# Side-chain replacements in a minibinder against a Taibaiella FliG domain protein

The starting design was an 82-residue helical minibinder that lay against its target mainly through helices 2 and 4. The target was a flagellar motor switch protein FliG C-terminal domain-containing protein from Taibaiella.

Target sequence: MAPNPTDVLRDTLAQSFGLAISDLVSEEKIIEALTLRVEELIAGNPDQLFSMLYRLDISEARIKAAMALDHEVTKKIAVLIYERQLEKIISRNQFRSTRPDDDLAW

Starting binder sequence: SPSELIREVEADLEAIKAELKKIEKNPKAATKKSRRRIVRLFSRAFRRLRRLPRRNRNSGKTKALIAEFFRLLRFWSRLSRR

Structure prediction before any mutation:
Amino acid sequence: MAPNPTDVLRDTLAQSFGLAISDLVSEEKIIEALTLRVEELIAGNPDQLFSMLYRLDISEARIKAAMALDHEVTKKIAVLIYERQLEKIISRNQFRSTRPDDDLAW
Amino acid sequence: SPSELIREVEADLEAIKAELKKIEKNPKAATKKSRRRIVRLFSRAFRRLRRLPRRNRNSGKTKALIAEFFRLLRFWSRLSRR
Repeated sequence: MAPNPTDVLRDTLAQSFGLAISDLVSEEKIIEALTLRVEELIAGNPDQLFSMLYRLDISEARIKAAMALDHEVTKKIAVLIYERQLEKIISRNQFRSTRPDDDLAW
Repeated sequence: SPSELIREVEADLEAIKAELKKIEKNPKAATKKSRRRIVRLFSRAFRRLRRLPRRNRNSGKTKALIAEFFRLLRFWSRLSRR
């Protein structure tokens, strides 16, 4: 049975970003924790944050859109990390389970 | 080349810094056009940093540029809350 994508996401973020996740039960709480971690990385290890964003392969259009809102930029970065990591987990599961859309196309 | 990408990032960051200092002095300088320019400069600097070879990313010069990029991003975020 495939693991719940949300559970996989929490484990991945906790391990990759060093989050304490005992009560991370909602998208909002996860984003709050990521925002604080992004702020810590910018202050102490900005090259580490850059490497993480690089590995997530976030499109230039998404980064530009996040910066265009011109406030809470660290929260917007946290949202990008959350969304992109979840997309990668879901995409990996879809490749494993034979592309679902093929049953609808012909 | 790597050296040219580094020089281009330096120029982008200096342009960002100049724009942000104008806004810090006079918040009315934060026009729609000025904000679009700042966003374009950040996006371009990020793209150029991503294009550097892995070996360059570990250099002290590149680490300093990455640190400055995020320092300016935090500065932009602070100014935008006003």

All structures and binding outcomes described here were predicted by computer, and none was measured.

Binder Phe42, Phe46, Phe69 and Phe70 covered a hydrophobic surface that included target Phe50, Leu53, Ile63 and Met67. Around it, binder Arg35, Arg47 and Arg50 formed salt bridges with target Asp70, Glu60 and Asp57, respectively. Binder Ser77 and Ser80 hydrogen-bonded to the target backbone at Val73 and Asp70. Each mutant carried one binder replacement and was compared with the running best, initially the starting design.

## Ser77→Gln

As a result of Ser77→Gln in helix 4, predicted affinity rose sharply. Serine had touched only target Val73. Glutamine kept the hydrogen bond to that backbone, added bonds to the backbone and side chain of target Thr74, and lay against Thr74 and His71. Binder Arg81 also engaged target His71. The longer amide side chain probably reached polar groups that serine could not. This mutant became the running best.

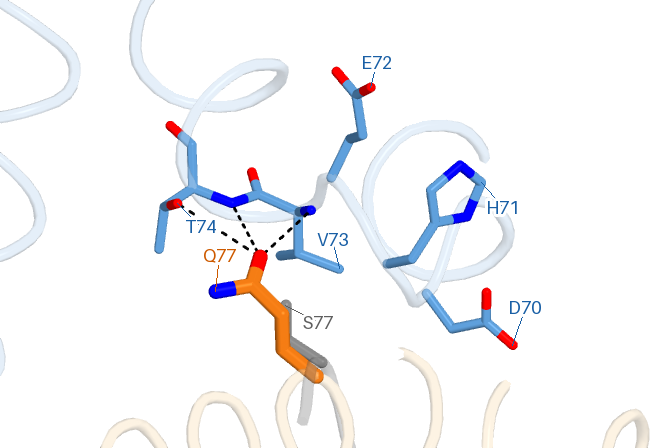
Ser77→Gln beside target Asp70 to Thr74, with the old side chain gray, the new one orange and target residues blue. The close-ups each come from a single predicted structure, whose polar contacts are dashed; the text follows the consensus of the predictions, so the two can differ.

## Phe46→Tyr

The effect of Phe46→Tyr in helix 2 was a clear improvement in predicted target engagement. The ring retained target Phe50 and Ile63, exchanged Leu53 for Ile58, Ser59 and Glu60, and hydrogen-bonded to the Ile58 backbone, which binder Arg50 released. Tyrosine seemed to suit a site where a hydrophobic surface met a loop with accessible backbone. The replacement was carried forward with Gln77 as the running best.

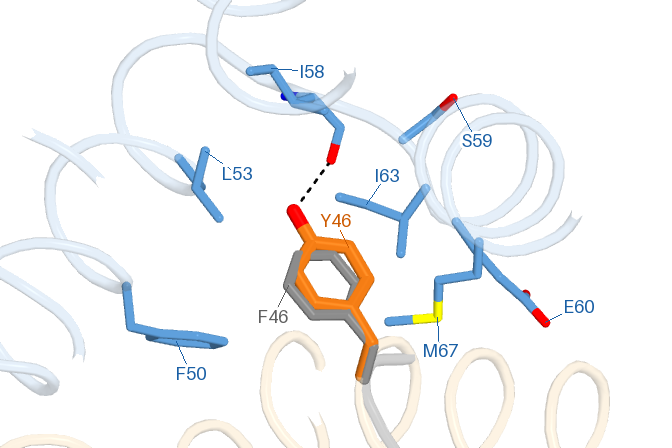
Phe46→Tyr among target Phe50, Leu53, Ile58 to Glu60, Ile63 and Met67.

## Tyr46→Ile

The Tyr46→Ile substitution greatly reduced predicted affinity. Isoleucine touched only target Ile63, and binder Arg47 lost its salt bridge to target Glu60. Binder Arg50 recovered the bond to the target Ile58 backbone, apparently without compensating. A short, branched side chain probably could not span the site as a ring did, so Tyr46 stayed.

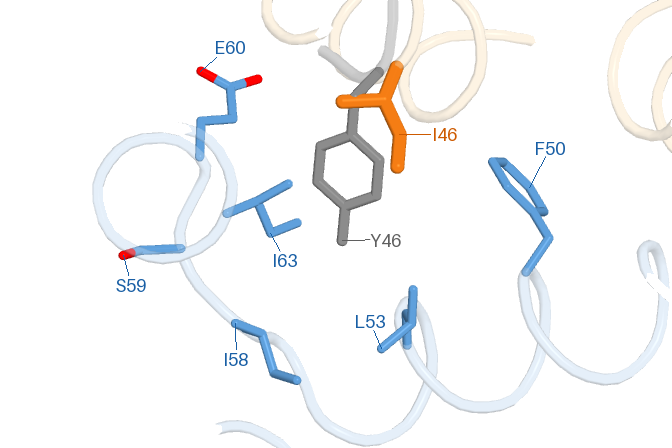
Tyr46→Ile with target Phe50, Leu53, Ile58 to Glu60 and Ile63.

## Arg47→Lys

With Arg47→Lys in helix 2, predicted affinity held. Lysine still rested against target Glu60 but no longer formed the salt bridge, suggesting that this ion pair contributed little. The running best was unchanged.

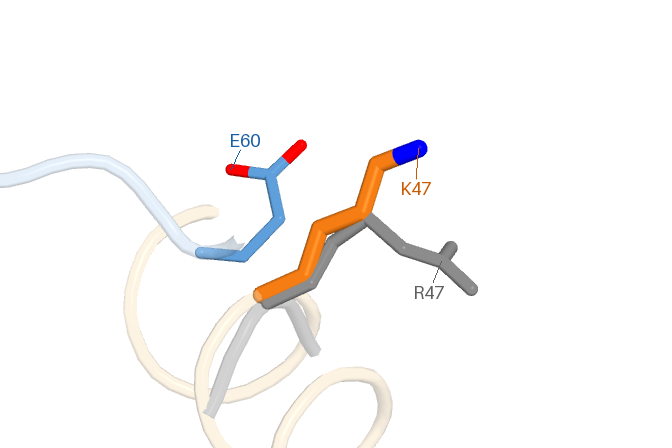
Arg47→Lys next to target Glu60.

## Arg50→Lys

Modelled engagement after Arg50→Lys in helix 2 was comparable to the running best. Lysine preserved the salt bridge to target Asp57 and the contact with Tyr54, lost Phe50 and gained a hydrogen bond to the Ile58 backbone. Either long cation appeared to serve, and arginine was retained.

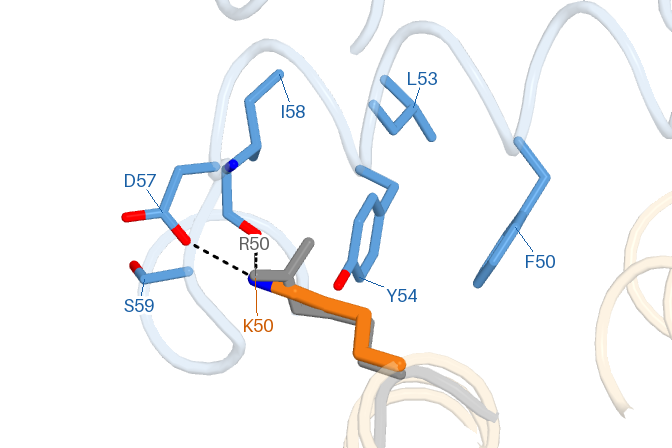
Arg50→Lys with target Phe50, Leu53, Tyr54 and Asp57 to Ser59.

## Ser43→Trp

The Ser43→Trp substitution in helix 2 was predicted to weaken binding severely. Tryptophan added target Ile63 to serine's contacts with Glu60 and Lys64. However, binder Tyr46 lost its hydrogen bond to target Ile58, while binder Val39 and Phe42 lost target Lys64 and Met67, respectively. The bulky indole probably disturbed the seating of the helix, and it was not adopted.

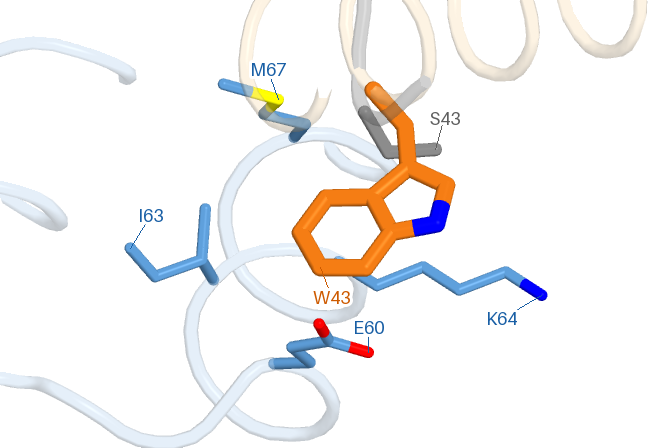
Ser43→Trp against target Glu60, Ile63, Lys64 and Met67.

## Leu49→Gln

Following Leu49→Gln in helix 2, computed affinity stayed about level. Glutamine touched target Phe50 as leucine had, although binder Arg50 lost contact with that ring. The position evidently tolerated a polar side chain of similar size. Leucine was kept.

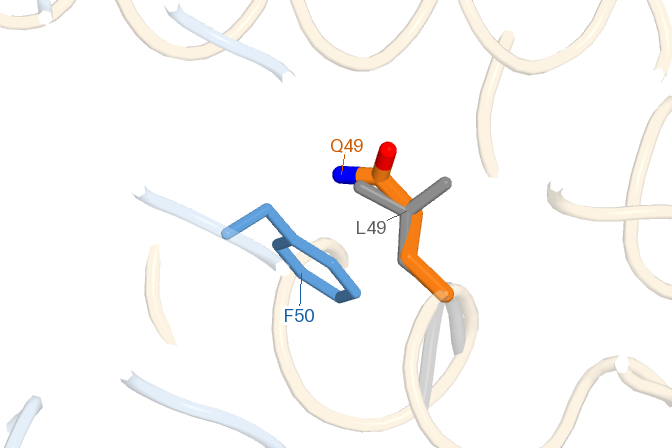
Leu49→Gln beside target Phe50.

## Lys63→Arg

Lys63→Arg in helix 4 left predicted engagement close to that of the running best. Lysine had lain against target Asp47, and arginine added a salt bridge to that contact. Both long, basic side chains seemed to suit this acidic neighbor, and Lys63 remained.

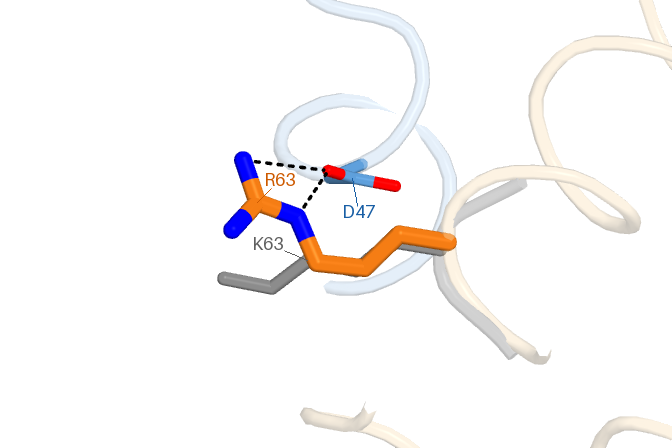
Lys63→Arg next to target Asp47.

## Phe42→Ala

The Phe42→Ala substitution in helix 2 was neutral for predicted affinity and was not carried forward. Alanine still touched target Met67, the ring's only partner, and binder Phe70 gained target Leu53. The ring therefore appeared to add little to the interface.

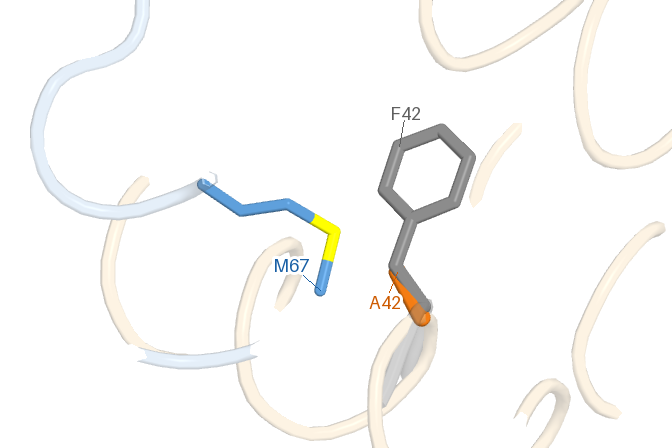
Phe42→Ala beside target Met67.

## Arg57→Trp

After Arg57→Trp in helix 3, predicted affinity was essentially unchanged. Tryptophan gave up arginine's hydrogen bond to target Tyr54 but spread over Phe50, Ser51 and Tyr54. The broader coverage brought no evident advantage, and the running best stood.

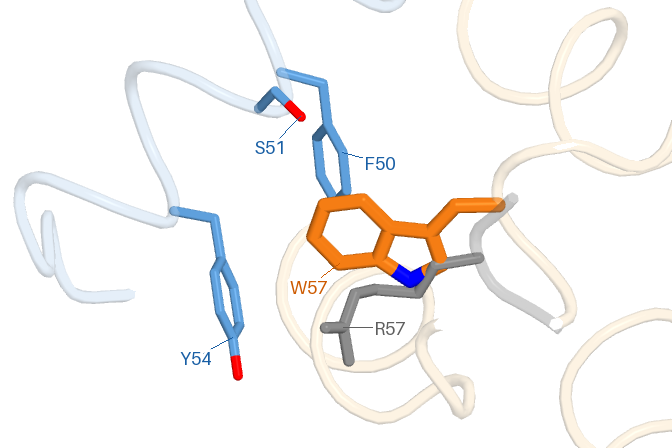
Arg57→Trp with target Phe50, Ser51 and Tyr54.

## Val39→Ile

The modelled effect of Val39→Ile in helix 2 was negligible. Both branched side chains lay against target Lys64 and Met67, so the extra carbon seemed to fit without finding a new partner. Valine was retained.

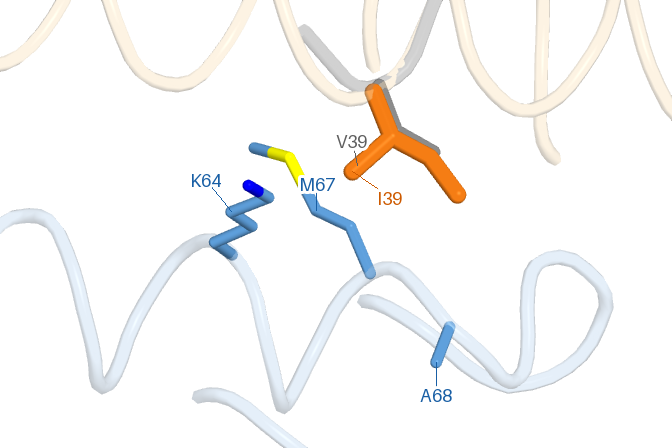
Val39→Ile with target Lys64, Met67 and Ala68.

## Ile66→Thr

The Ile66→Thr substitution in helix 4 made little difference to predicted affinity. The smaller, more polar threonine maintained the contact with target Phe50, suggesting that the full bulk of isoleucine was unnecessary. It was not adopted.

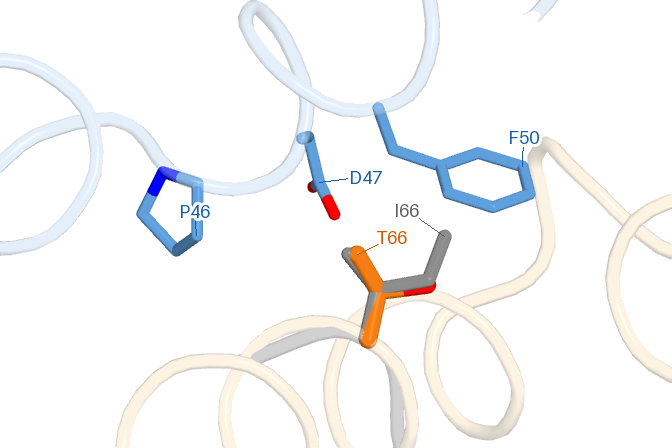
Ile66→Thr near target Pro46, Asp47 and Phe50.

## Arg50→Tyr

With Arg50→Tyr, computed affinity held steady. Tyrosine replaced the salt bridge to target Asp57 with a hydrogen bond, kept Tyr54, and exchanged Phe50 for Ile58 and Ser59. Binder Arg47 also lost its salt bridge to target Glu60. Together with the lysine mutant, this suggested that a long side chain donating a hydrogen bond sufficed, charged or not. Arg50 stayed.

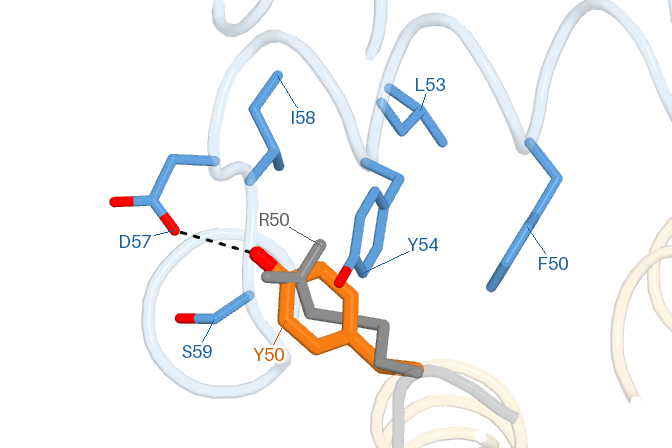
Arg50→Tyr with target Phe50, Leu53, Tyr54 and Asp57 to Ser59.

## Arg74→Val

Predicted engagement with Arg74→Val in helix 4 resembled that of the running best, which was retained. Valine touched target Ile42 just as arginine had. That contact presumably needed only the aliphatic part of the side chain.

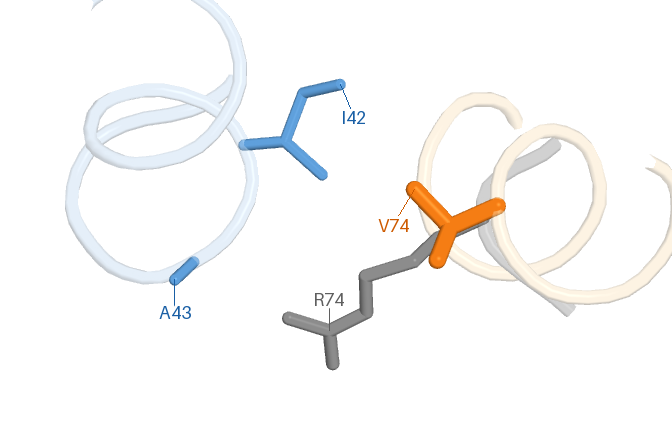
Arg74→Val beside target Ile42 and Ala43.

## Tyr46→Gln

The Tyr46→Gln substitution lowered predicted affinity steeply and was discarded. The mutant could not be placed reliably on the target, so its contacts were unknown. Glutamine could form hydrogen bonds but lacked the flat surface that tyrosine laid between target Phe50, Ile58 and Ile63. Alongside the isoleucine result, this pointed to a need for an aromatic ring.

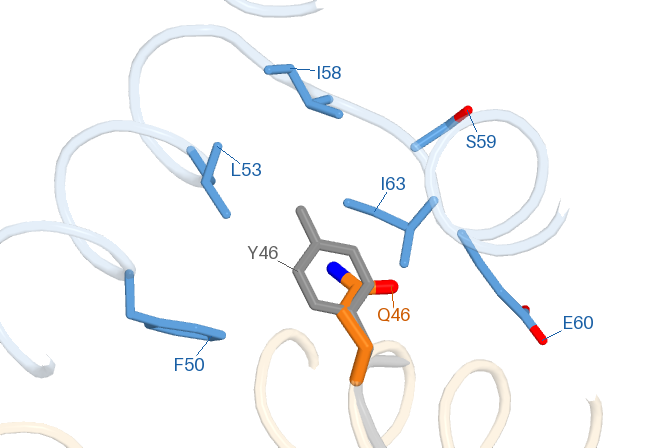
Tyr46→Gln laid onto the earlier design's pose, with target Phe50, Leu53, Ile58 to Glu60 and Ile63.

## Leu73→Ala

Upon Leu73→Ala in helix 4, predicted affinity remained much the same. Alanine kept target Met67 but lost Val73, while binder Ser43 gained a hydrogen bond to target Glu60. Small adjustments elsewhere may have offset the lost bulk. Leucine was kept.

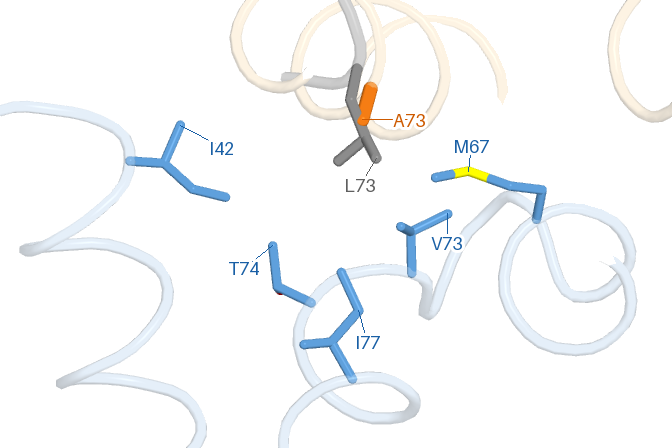
Leu73→Ala among target Ile42, Met67, Val73, Thr74 and Ile77.

## Arg57→Asn

Arg57→Asn gave modelled engagement on a par with the running best. Asparagine lost arginine's hold on target Tyr54 and made no persistent contact with the target. As with tryptophan, the outcome suggested a peripheral position, and Arg57 remained.

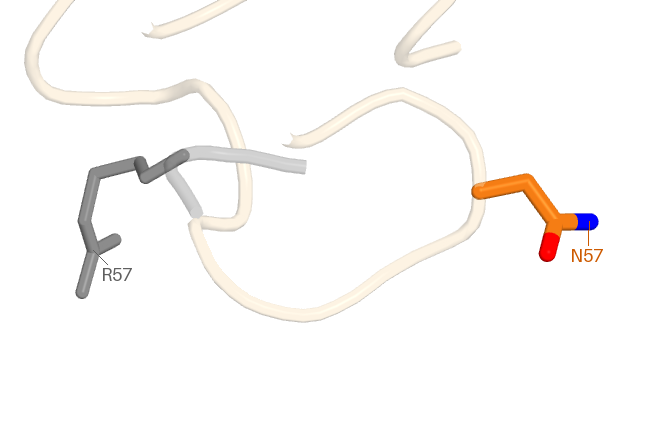
Arg57→Asn with the old binder laid onto the new pose and no target residue close enough to be drawn.

## Lys63→Val

The Lys63→Val substitution strongly reduced predicted affinity and was not kept. No dependable binding pose emerged. Valine lacked the reach and charge that lysine and arginine offered target Asp47, and its branching is unfavorable in helices. Either factor could have mattered, although the modest original contact did not explain so large a loss.

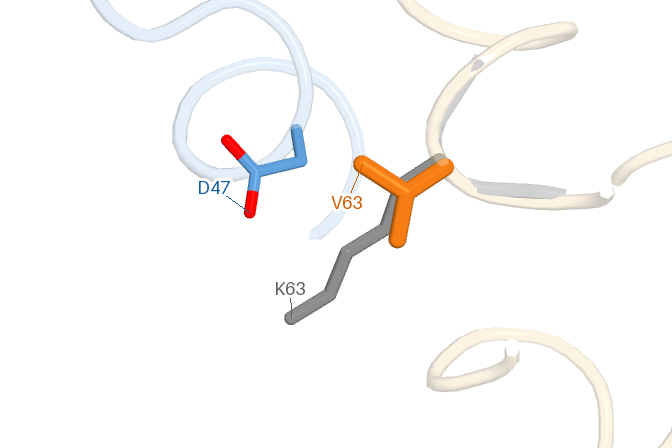
Lys63→Val laid onto the earlier design's pose, near target Asp47.

## Final design

The best design overall carried Phe46→Tyr/Ser77→Gln. It was predicted to bind far better than the start, with a confidently modelled interface.

Final binder sequence: SPSELIREVEADLEAIKAELKKIEKNPKAATKKSRRRIVRLFSRAYRRLRRLPRRNRNSGKTKALIAEFFRLLRFWQRLSRR

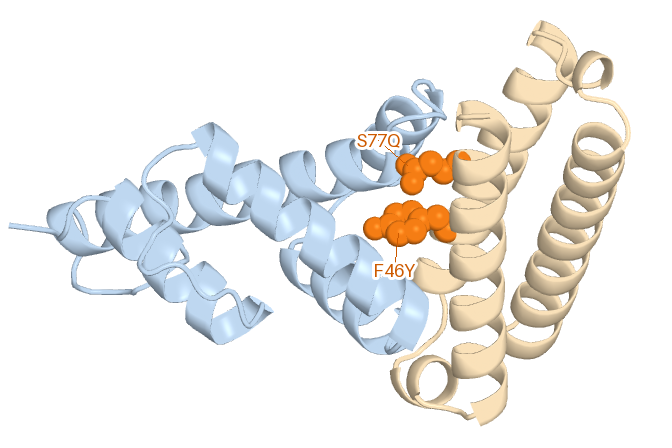
The final complex, with the target pale blue, the binder pale orange and the Phe46→Tyr/Ser77→Gln side chains as orange spheres.

## What the target favored

The predictions favored two anchors. Binder position 46 called for an aromatic ring against target Phe50 and Ile63, preferably tyrosine, which also bonded to the Ile58 backbone. Position 77 favored glutamine over serine, with its amide reaching target Val73 and Thr74. In support, binder position 63 suited lysine or arginine beside target Asp47, and position 43 suited a small serine facing target Glu60 and Lys64. The replacements to avoid were isoleucine or glutamine at 46, tryptophan at 43 and valine at 63.

Binder positions 39, 42, 47, 49, 50, 57, 66, 73 and 74 tolerated the individual replacements tried, and neither an added salt bridge nor wider coverage guaranteed a predicted gain. Binder Phe70 covered target Ile42, Pro46, Leu49 and Phe50 but was never varied, so its importance remained untested. Overall, the predictions favored covering the hydrophobic center while placing hydrogen-bonding side chains against the target backbone at its edges.